Student: How can a nanobody grip a site where greasy side chains lie among charged ones, across helices and a loop? The target is a rubrerythrin diiron-binding domain-containing protein from Bacillaceae.

Target sequence: MDVLTQVELHQLEELLRSEHAAAAKFRMYADYSSDQGVKKLCEQLADRHREHFIALMRQLPKSDTRIQ

Starting nanobody: QVQLQESGGGLVAAGGSLRLSCAASGNISGIRLMGWYRQAPGKERELVASILLDFYINYADSVKGRFTISRDNAKNTVYLAMASLKPEDTAVYYCAAGNAGGVTDLDDLAGEYDYWGQGTQVTVSS

A model of the two together, with the target as the first chain:
Amino acid sequence: MDVLTQVELHQLEELLRSEHAAAAKFRMYADYSSDQGVKKLCEQLADRHREHFIALMRQLPKSDTRIQ
Amino acid sequence: QVQLQESGGGLVAAGGSLRLSCAASGNISGIRLMGWYRQAPGKERELVASILLDFYINYADSVKGRFTISRDNAKNTVYLAMASLKPEDTAVYYCAAGNAGGVTDLDDLAGEYDYWGQGTQVTVSS
């Protein structure tokens, strides 16, 4: 059973915010890029950050009884 | 064990504005997802807007640019600012909340709402 401290929960939520912001930033860079190689790379980086966001969401407890 | 109380509904002329509020009380420590749904007579309940934590926001296409969801974590309250209202926005508006921990599909959060309010009527007249 995974038990998170309040500090770890706060860190996880800050990581979620960071990954969301990074995904949005690379999506914007892709949208404004005219070079197809750069556009594709930025799209891939945006997708990677979204995958990280989803992975971090999986670590959030389903019940508040799993938080120290 | 979470109670949601909506307020701010009413009758408004087309083109007008309203702001809905939903206060959460009870065992709220695990609430990360809040949202607004609406149901018009004879229609299925549909998502209007959602906010996960305080930054991951989604809107239904029909309300983009007109409605704004926001959340005050200190008061555990979510708001829906509605502008440029149309008669087709007439519905009962429901506040919903849930944990969303362990979610695997961020494009489909409908199953992550555990608690629902009683609803508030919004009526937009022509």
């Amino acid at each position: 059973m995974d038990v998170l401290t309040q500090v770890e929960l706060h860190q996880l939520e800050e990581l979620l915010r960071s990954e969301h912001a990074a995904a949005a930033k690379f999506r914007m860079y892709a949208d404004y890029s005219s070079d197809q190689g750069v556009k594709k790379l930025c799209e891939q980086l945006a997708d990677r950050h979204r995958e990280h966001f989803i992975a971090l969401m999986r670590q959030l407890p389903k019940s508040d009884t799993r938080i120290q | 064990q979470v109670q949601l109380q909506e307020s701010g509904g009413g009758l408004v002329a087309a083109g007008g504005s309203l702001r809905l509020s939903c206060a959460a009380s009870g065992n709220i420590s695990g609430i990360r997802l809040m949202g607004w749904y609406r149901q018009a007579p004879g229609k299925e309940r549909e998502l209007v807007a959602s906010i996960l934590l305080d930054f991951y926001i989604n809107y239904a296409d029909s309300v983009k640019g007109r409605f704004t969801i926001s959340r005050d974590n200190a008061k555990n309250t979510v708001y829906l600012a509605m502008a440029s209202l149309k008669p087709e926005d007439t519905a009962v508006y429901y506040c919903a909340a849930g944990n969303a921990g362990g979610v695997t599909d961020l494009d489909d959060l409908a199953g992550e709402y555990d608690y629902w309010g009683q609803g508030t009527q919004v009526t937009v007249s022509s």

Tutor: Burying grease helps, but buried charges need partners. Every structure and binding verdict here is computed, not measured. Numbering is sequential along each chain, not an antibody scheme. Each round mutates the template, the best binder so far.

Student: First comes R32V+L53R. In CDR1, binder Arg32 touches target Leu60 and hydrogen-bonds to Pro61's backbone; in CDR2, Leu53 meets target Glu13 and Leu16. What happens to the bound state?

Tutor: It is predicted to be greatly destabilised, with no reliable pose. Valine may lack reach, and arginine may suit Leu16 poorly.

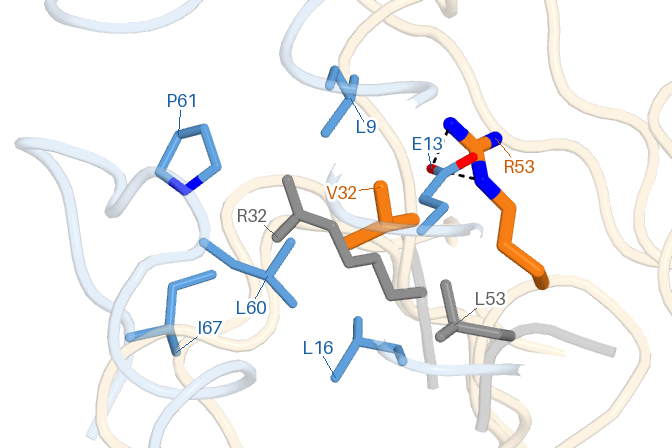
R32V+L53R near target Glu13, Leu16, Leu60 and Pro61, with old side chains gray, new ones orange and target residues blue. Only one of the repeated predictions is pictured each time, with dashes for its possible hydrogen bonds; the text counts only contacts that most of the models share.

Student: In CDR3, Gly102 shares a backbone hydrogen bond with target Met57, and Thr104 grazes target Ile54 and Arg58. Is G102R+T104R stickier?

Tutor: No, predicted binding is about unchanged. Both arginines lie near Arg58; a new backbone bond from binder Val103 to Arg58 may offset the repulsion.

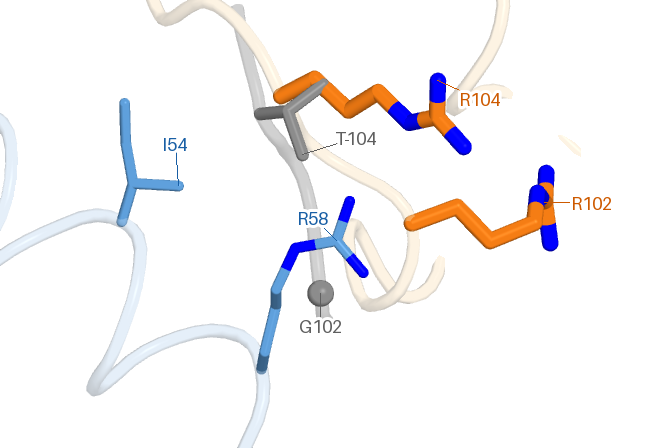
G102R+T104R near target Ile54 and Arg58.

Student: Binder Leu52 rests on target Met57, while Glu112 has no steady partner. How does L52G+E112R alter recognition?

Tutor: Predicted recognition worsens sharply, leaving no dependable pose. Glycine could leave a cavity beside Met57, though the charge reversal may matter too.

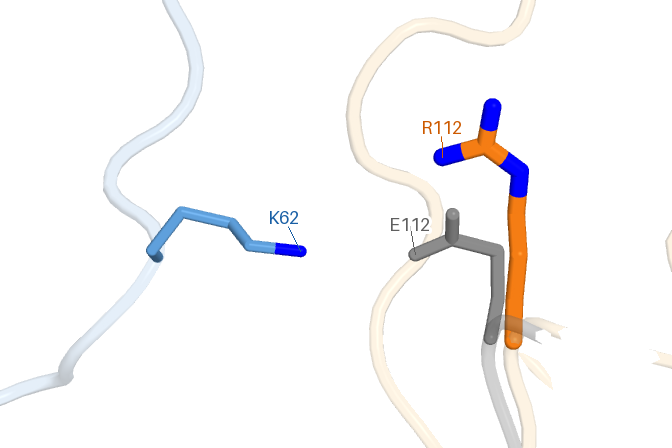
E112R near target Lys62.

Student: G102N+L106M changes that glycine and binder Leu106, which contacts target Phe53 and Ile54. How does it stack up?

Tutor: Roughly level in the prediction. Asn102 hydrogen-bonds to target Lys62, and methionine, similarly greasy, keeps leucine's contacts. The starting design remains the template.

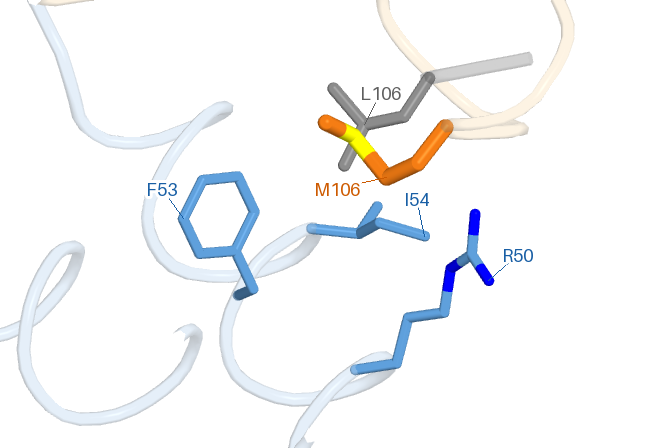
L106M beside target Arg50, Phe53 and Ile54.

Student: Binder Gly30 brushes target Asp64; Tyr56 lies against target His20 and Phe53 and hydrogen-bonds to Arg50. Would G30V+Y56W disrupt binding?

Tutor: Yes, predicted binding suffers, and the pose is uncertain. Tryptophan lacks tyrosine's hydroxyl, and valine may strain the loop.

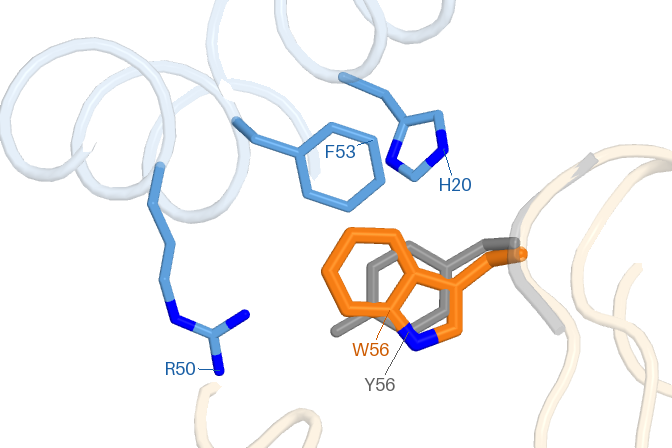
Y56W beside target His20, Arg50 and Phe53.

Student: L53W+L106P replaces the leucine at target Glu13 and Leu16, and the one at Phe53 and Ile54. What becomes of the bound state?

Tutor: It is stabilised in the model, making this the template. Trp53 hydrogen-bonds to Glu13 and extends to target Met57 and Leu60, while Pro106 keeps leucine's partners and adds Met57. Broader coverage or a stiffer CDR3 could explain it.

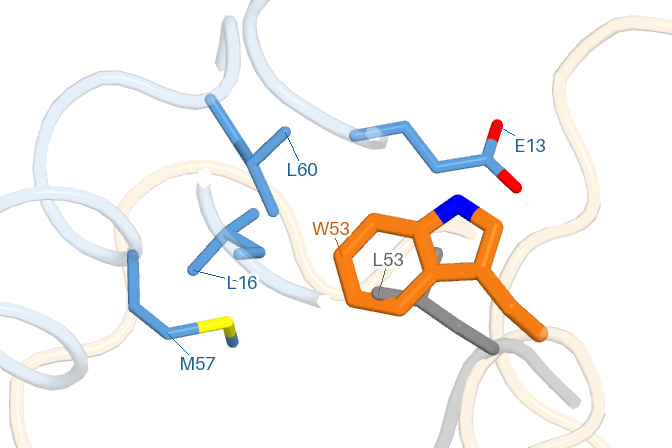
L53W among target Glu13, Leu16, Met57 and Leu60.

Student: Binder Gly101 skims target Leu60, Pro61 and Lys62, and Gly102 now bonds to Leu60's backbone. Is G101V+G102R stickier?

Tutor: No, it is predicted to be less sticky. Both new residues lean on Lys62, and binder Pro106 loses target Ile54. The added bulk may reposition the loop.

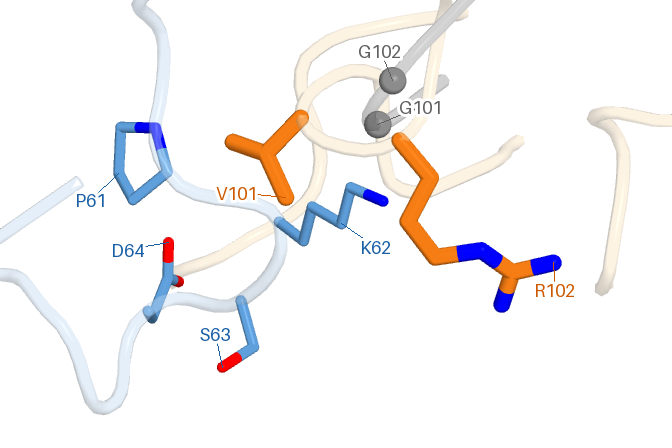
G101V+G102R near target Pro61, Lys62, Ser63 and Asp64.

Student: Binder Leu52 and Val103 both touch target Met57. How does L52F+V103W affect recognition?

Tutor: Modelled recognition worsens. Phe52 adds target Leu60, but Trp103 only grazes target Arg58 and Lys62, and binder Trp53 loses Met57. The rings may crowd this patch.

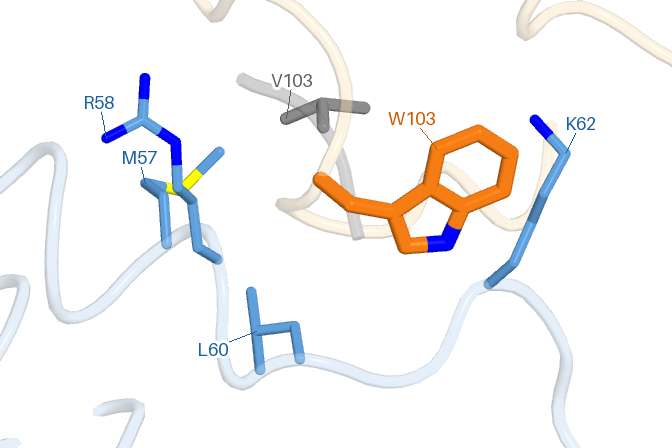
V103W near target Met57, Arg58, Leu60 and Lys62.

Student: Binder Asp54 forms a salt bridge with target Arg17, and Phe55 nestles against target Leu16, Arg17 and His20. Where does D54Y+F55Y stand?

Tutor: Far behind the template in predicted binding, with no trustworthy pose. Tyrosine cannot make that salt bridge, and Tyr55's hydroxyl may fit poorly.

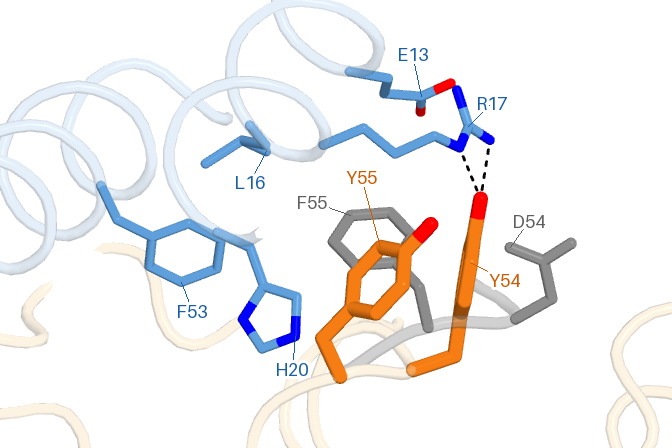
D54Y+F55Y near target Leu16, Arg17 and His20.

Student: Binder Ser29 has no steady contact here, and Arg32 touches target Leu60. Would S29K+R32W disrupt binding?

Tutor: No, it enhances predicted binding and becomes the template. Trp32 spreads over target Leu9, Leu60, Pro61 and Ile67, while Lys29 only brushes the target. A broad ring on nonpolar surface is the likelier cause, though it isn't tested alone.

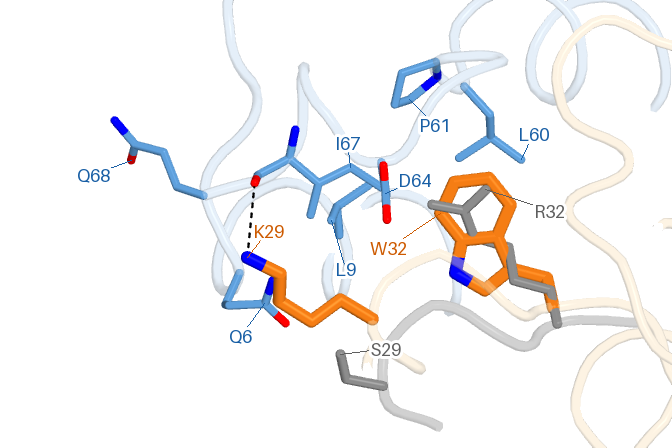
S29K+R32W near target Leu9, Leu60, Pro61 and Ile67.

Student: Binder Asn27 hydrogen-bonds to target Asp64; Asp54 pairs with Arg17 but sits near target Glu13's like charge. What does N27Y+D54S do to the bound state?

Tutor: It is predicted to be strongly destabilised. Tyr27 bonds to target Ile67's backbone instead, and Ser54 keeps only a hydrogen bond to Arg17. The salt bridge may be worth more than relief from repulsion.

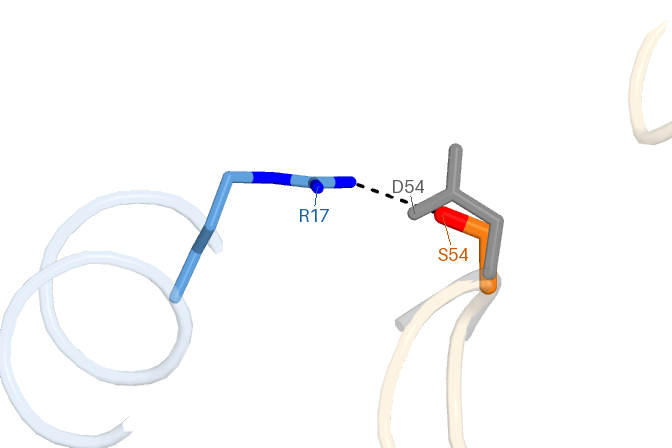
D54S beside target Arg17.

Student: Binder Gly102 is again bonded to target Met57's backbone, and Pro106 contacts target Arg50, Phe53 and Ile54. Is G102K+P106L stickier?

Tutor: No, far less sticky by prediction. Leu106 keeps those partners, but Lys102 finds none, and the pose shifts, taking binder Trp32 off target Leu9 and Pro61. Losing glycine's flexibility or proline's rigidity may reshape CDR3.

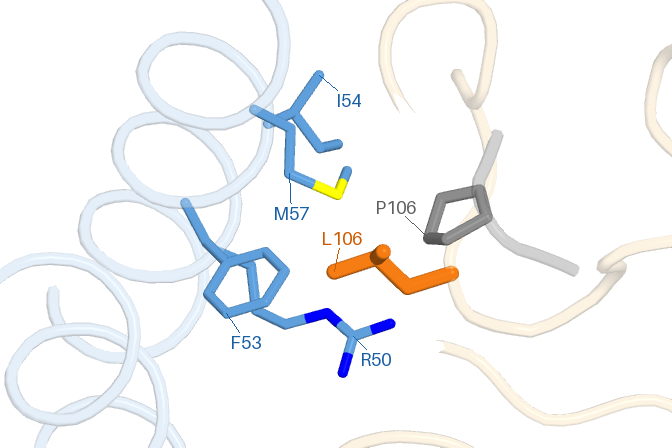
P106L beside target Arg50, Phe53, Ile54 and Met57.

Student: W32V+G102W swaps the ring covering target Leu9, Leu60, Pro61 and Ile67, and the glycine at Met57. How does recognition change?

Tutor: It is predicted to worsen greatly, and no pose is convincing. Valine probably covers too little, and tryptophan may overfill position 102.

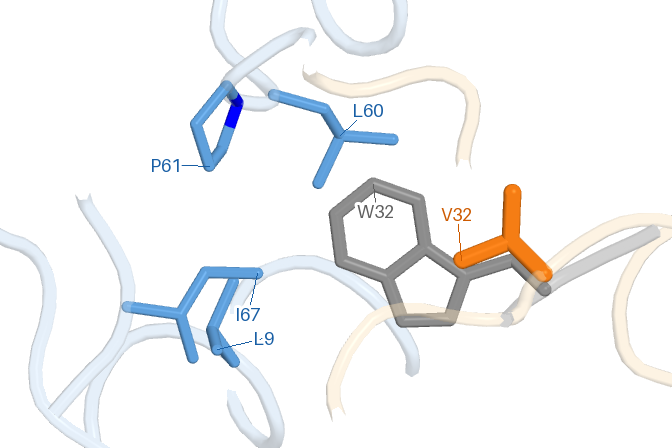
W32V near target Leu9, Leu60, Pro61 and Ile67.

Student: Binder Val103 now just grazes target Ile54 and Met57, and Thr104 grazes Ile54 and Arg58. How does V103P+T104D compare?

Tutor: Far behind in the prediction. Pro103 meets Met57, but Asp104 finds no partner, and binder Tyr56 loses its bond to target Arg50. Proline may distort this part of the loop.

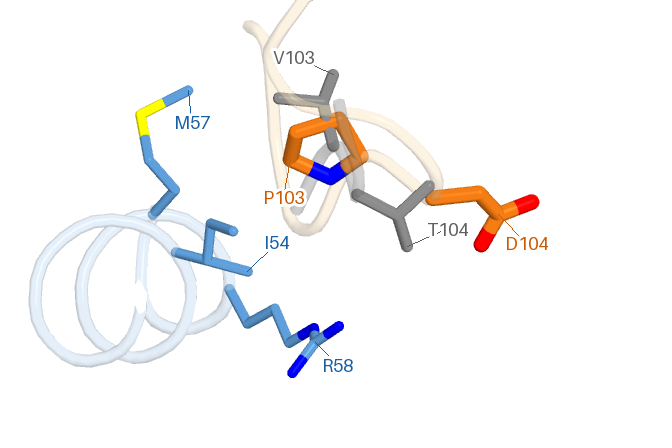
V103P+T104D near target Ile54, Met57 and Arg58.

Student: G102L+D105L changes the glycine at target Met57 and binder Asp105, which salt-bridges target Arg50. Is binding disrupted?

Tutor: Yes, severely, in the model. Leu102 hardly reaches Met57, Leu105 has no steady contact, and binder Tyr56 again loses Arg50. Removing that arginine's charged partner probably contributes.

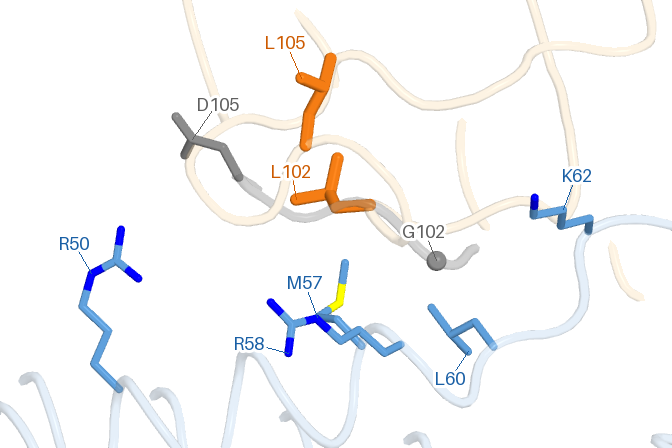
G102L+D105L near target Arg50, Met57 and Arg58.

Student: Binder Gly30 now brushes target Ile67, and Tyr113 has no steady contact. How does G30S+Y113F affect the bound state?

Tutor: It is predicted to be stabilised, giving a new template. Ser30 touches target Ser63 and hydrogen-bonds to Asp64, as do the backbones of binder Ile28 and Lys29, while Asn27 lets go. Phe113 makes no steady contact, so this polar network is the likelier explanation.

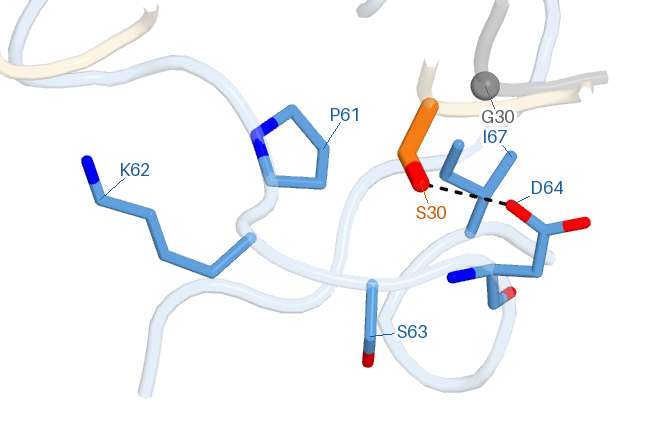
G30S beside target Ser63, Asp64 and Ile67.

Student: Binder Asn27 now only skims target Asp64, and Asp114 has no steady partner. Is N27Q+D114E stickier?

Tutor: No, it is expected to be less sticky. The new side chains engage no more than the old. Binder Tyr56 loses its bond to target Arg50, but the contacts don't explain why.

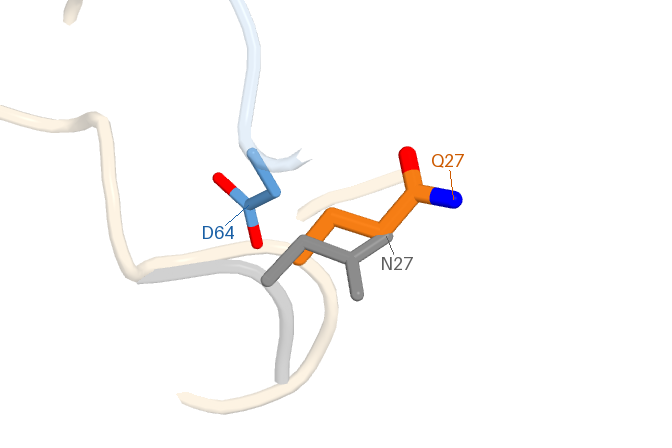
N27Q beside target Asp64.

Student: N27Q+W53L changes the same asparagine and binder Trp53, which touches target Glu13, Leu16 and Leu60. What happens to recognition?

Tutor: Predicted recognition is about unchanged, so the template stays. Leu53 keeps Glu13 and Leu16, while binder Lys75 gains a salt bridge to Glu13, perhaps compensating for the lost Leu60 contact. Tryptophan seems dispensable here.

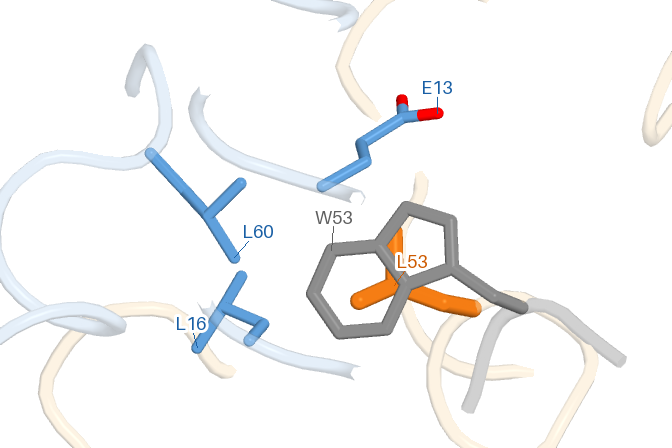
W53L beside target Glu13, Leu16 and Leu60.

Student: Which design is best overall?

Tutor: The one carrying S29K+G30S+R32W+L53W+L106P+Y113F, predicted to bind far better than the start, with a confidently modelled interface.

Final nanobody: QVQLQESGGGLVAAGGSLRLSCAASGNIKSIWLMGWYRQAPGKERELVASILWDFYINYADSVKGRFTISRDNAKNTVYLAMASLKPEDTAVYYCAAGNAGGVTDPDDLAGEFDYWGQGTQVTVSS

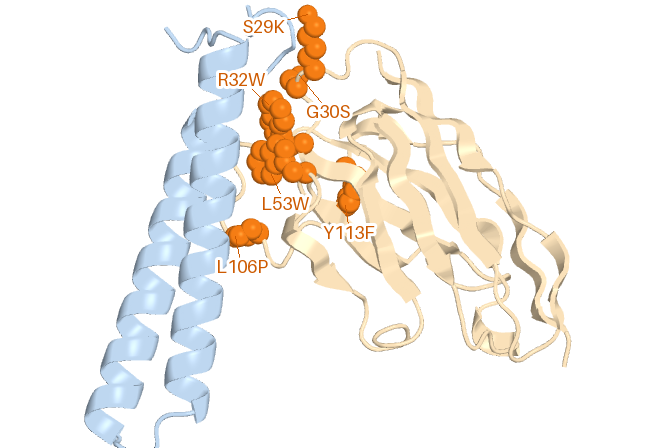
The final complex, with the target pale blue, the binder pale orange and side chains differing from the start as orange spheres.

Student: What does this target want from a binder?

Tutor: Since mutations come in pairs, individual roles are inferences. The predictions favor nonpolar cover with well-placed polar partners. In CDR1, that means a broad ring at 32 over target Leu9, Leu60 and Pro61, and a small polar residue at 30 beside Asp64.

In CDR2, they favor leucine at 52 against target Met57, tryptophan or leucine at 53 against Leu16, aspartate at 54 for Arg17, and Phe55 and Tyr56 around target His20 and Phe53. In CDR3, they favor valine at 103 against Met57, proline at 106 against target Phe53 and Ile54, and aspartates at 105 and 107 for Arg50.

They argue against removing the acids that meet target arginines, shrinking positions 32 or 52, and crowding Met57 with more rings. Glycine is the safest choice at 102: replacements there appear in level or weaker predicted binders, never stronger ones.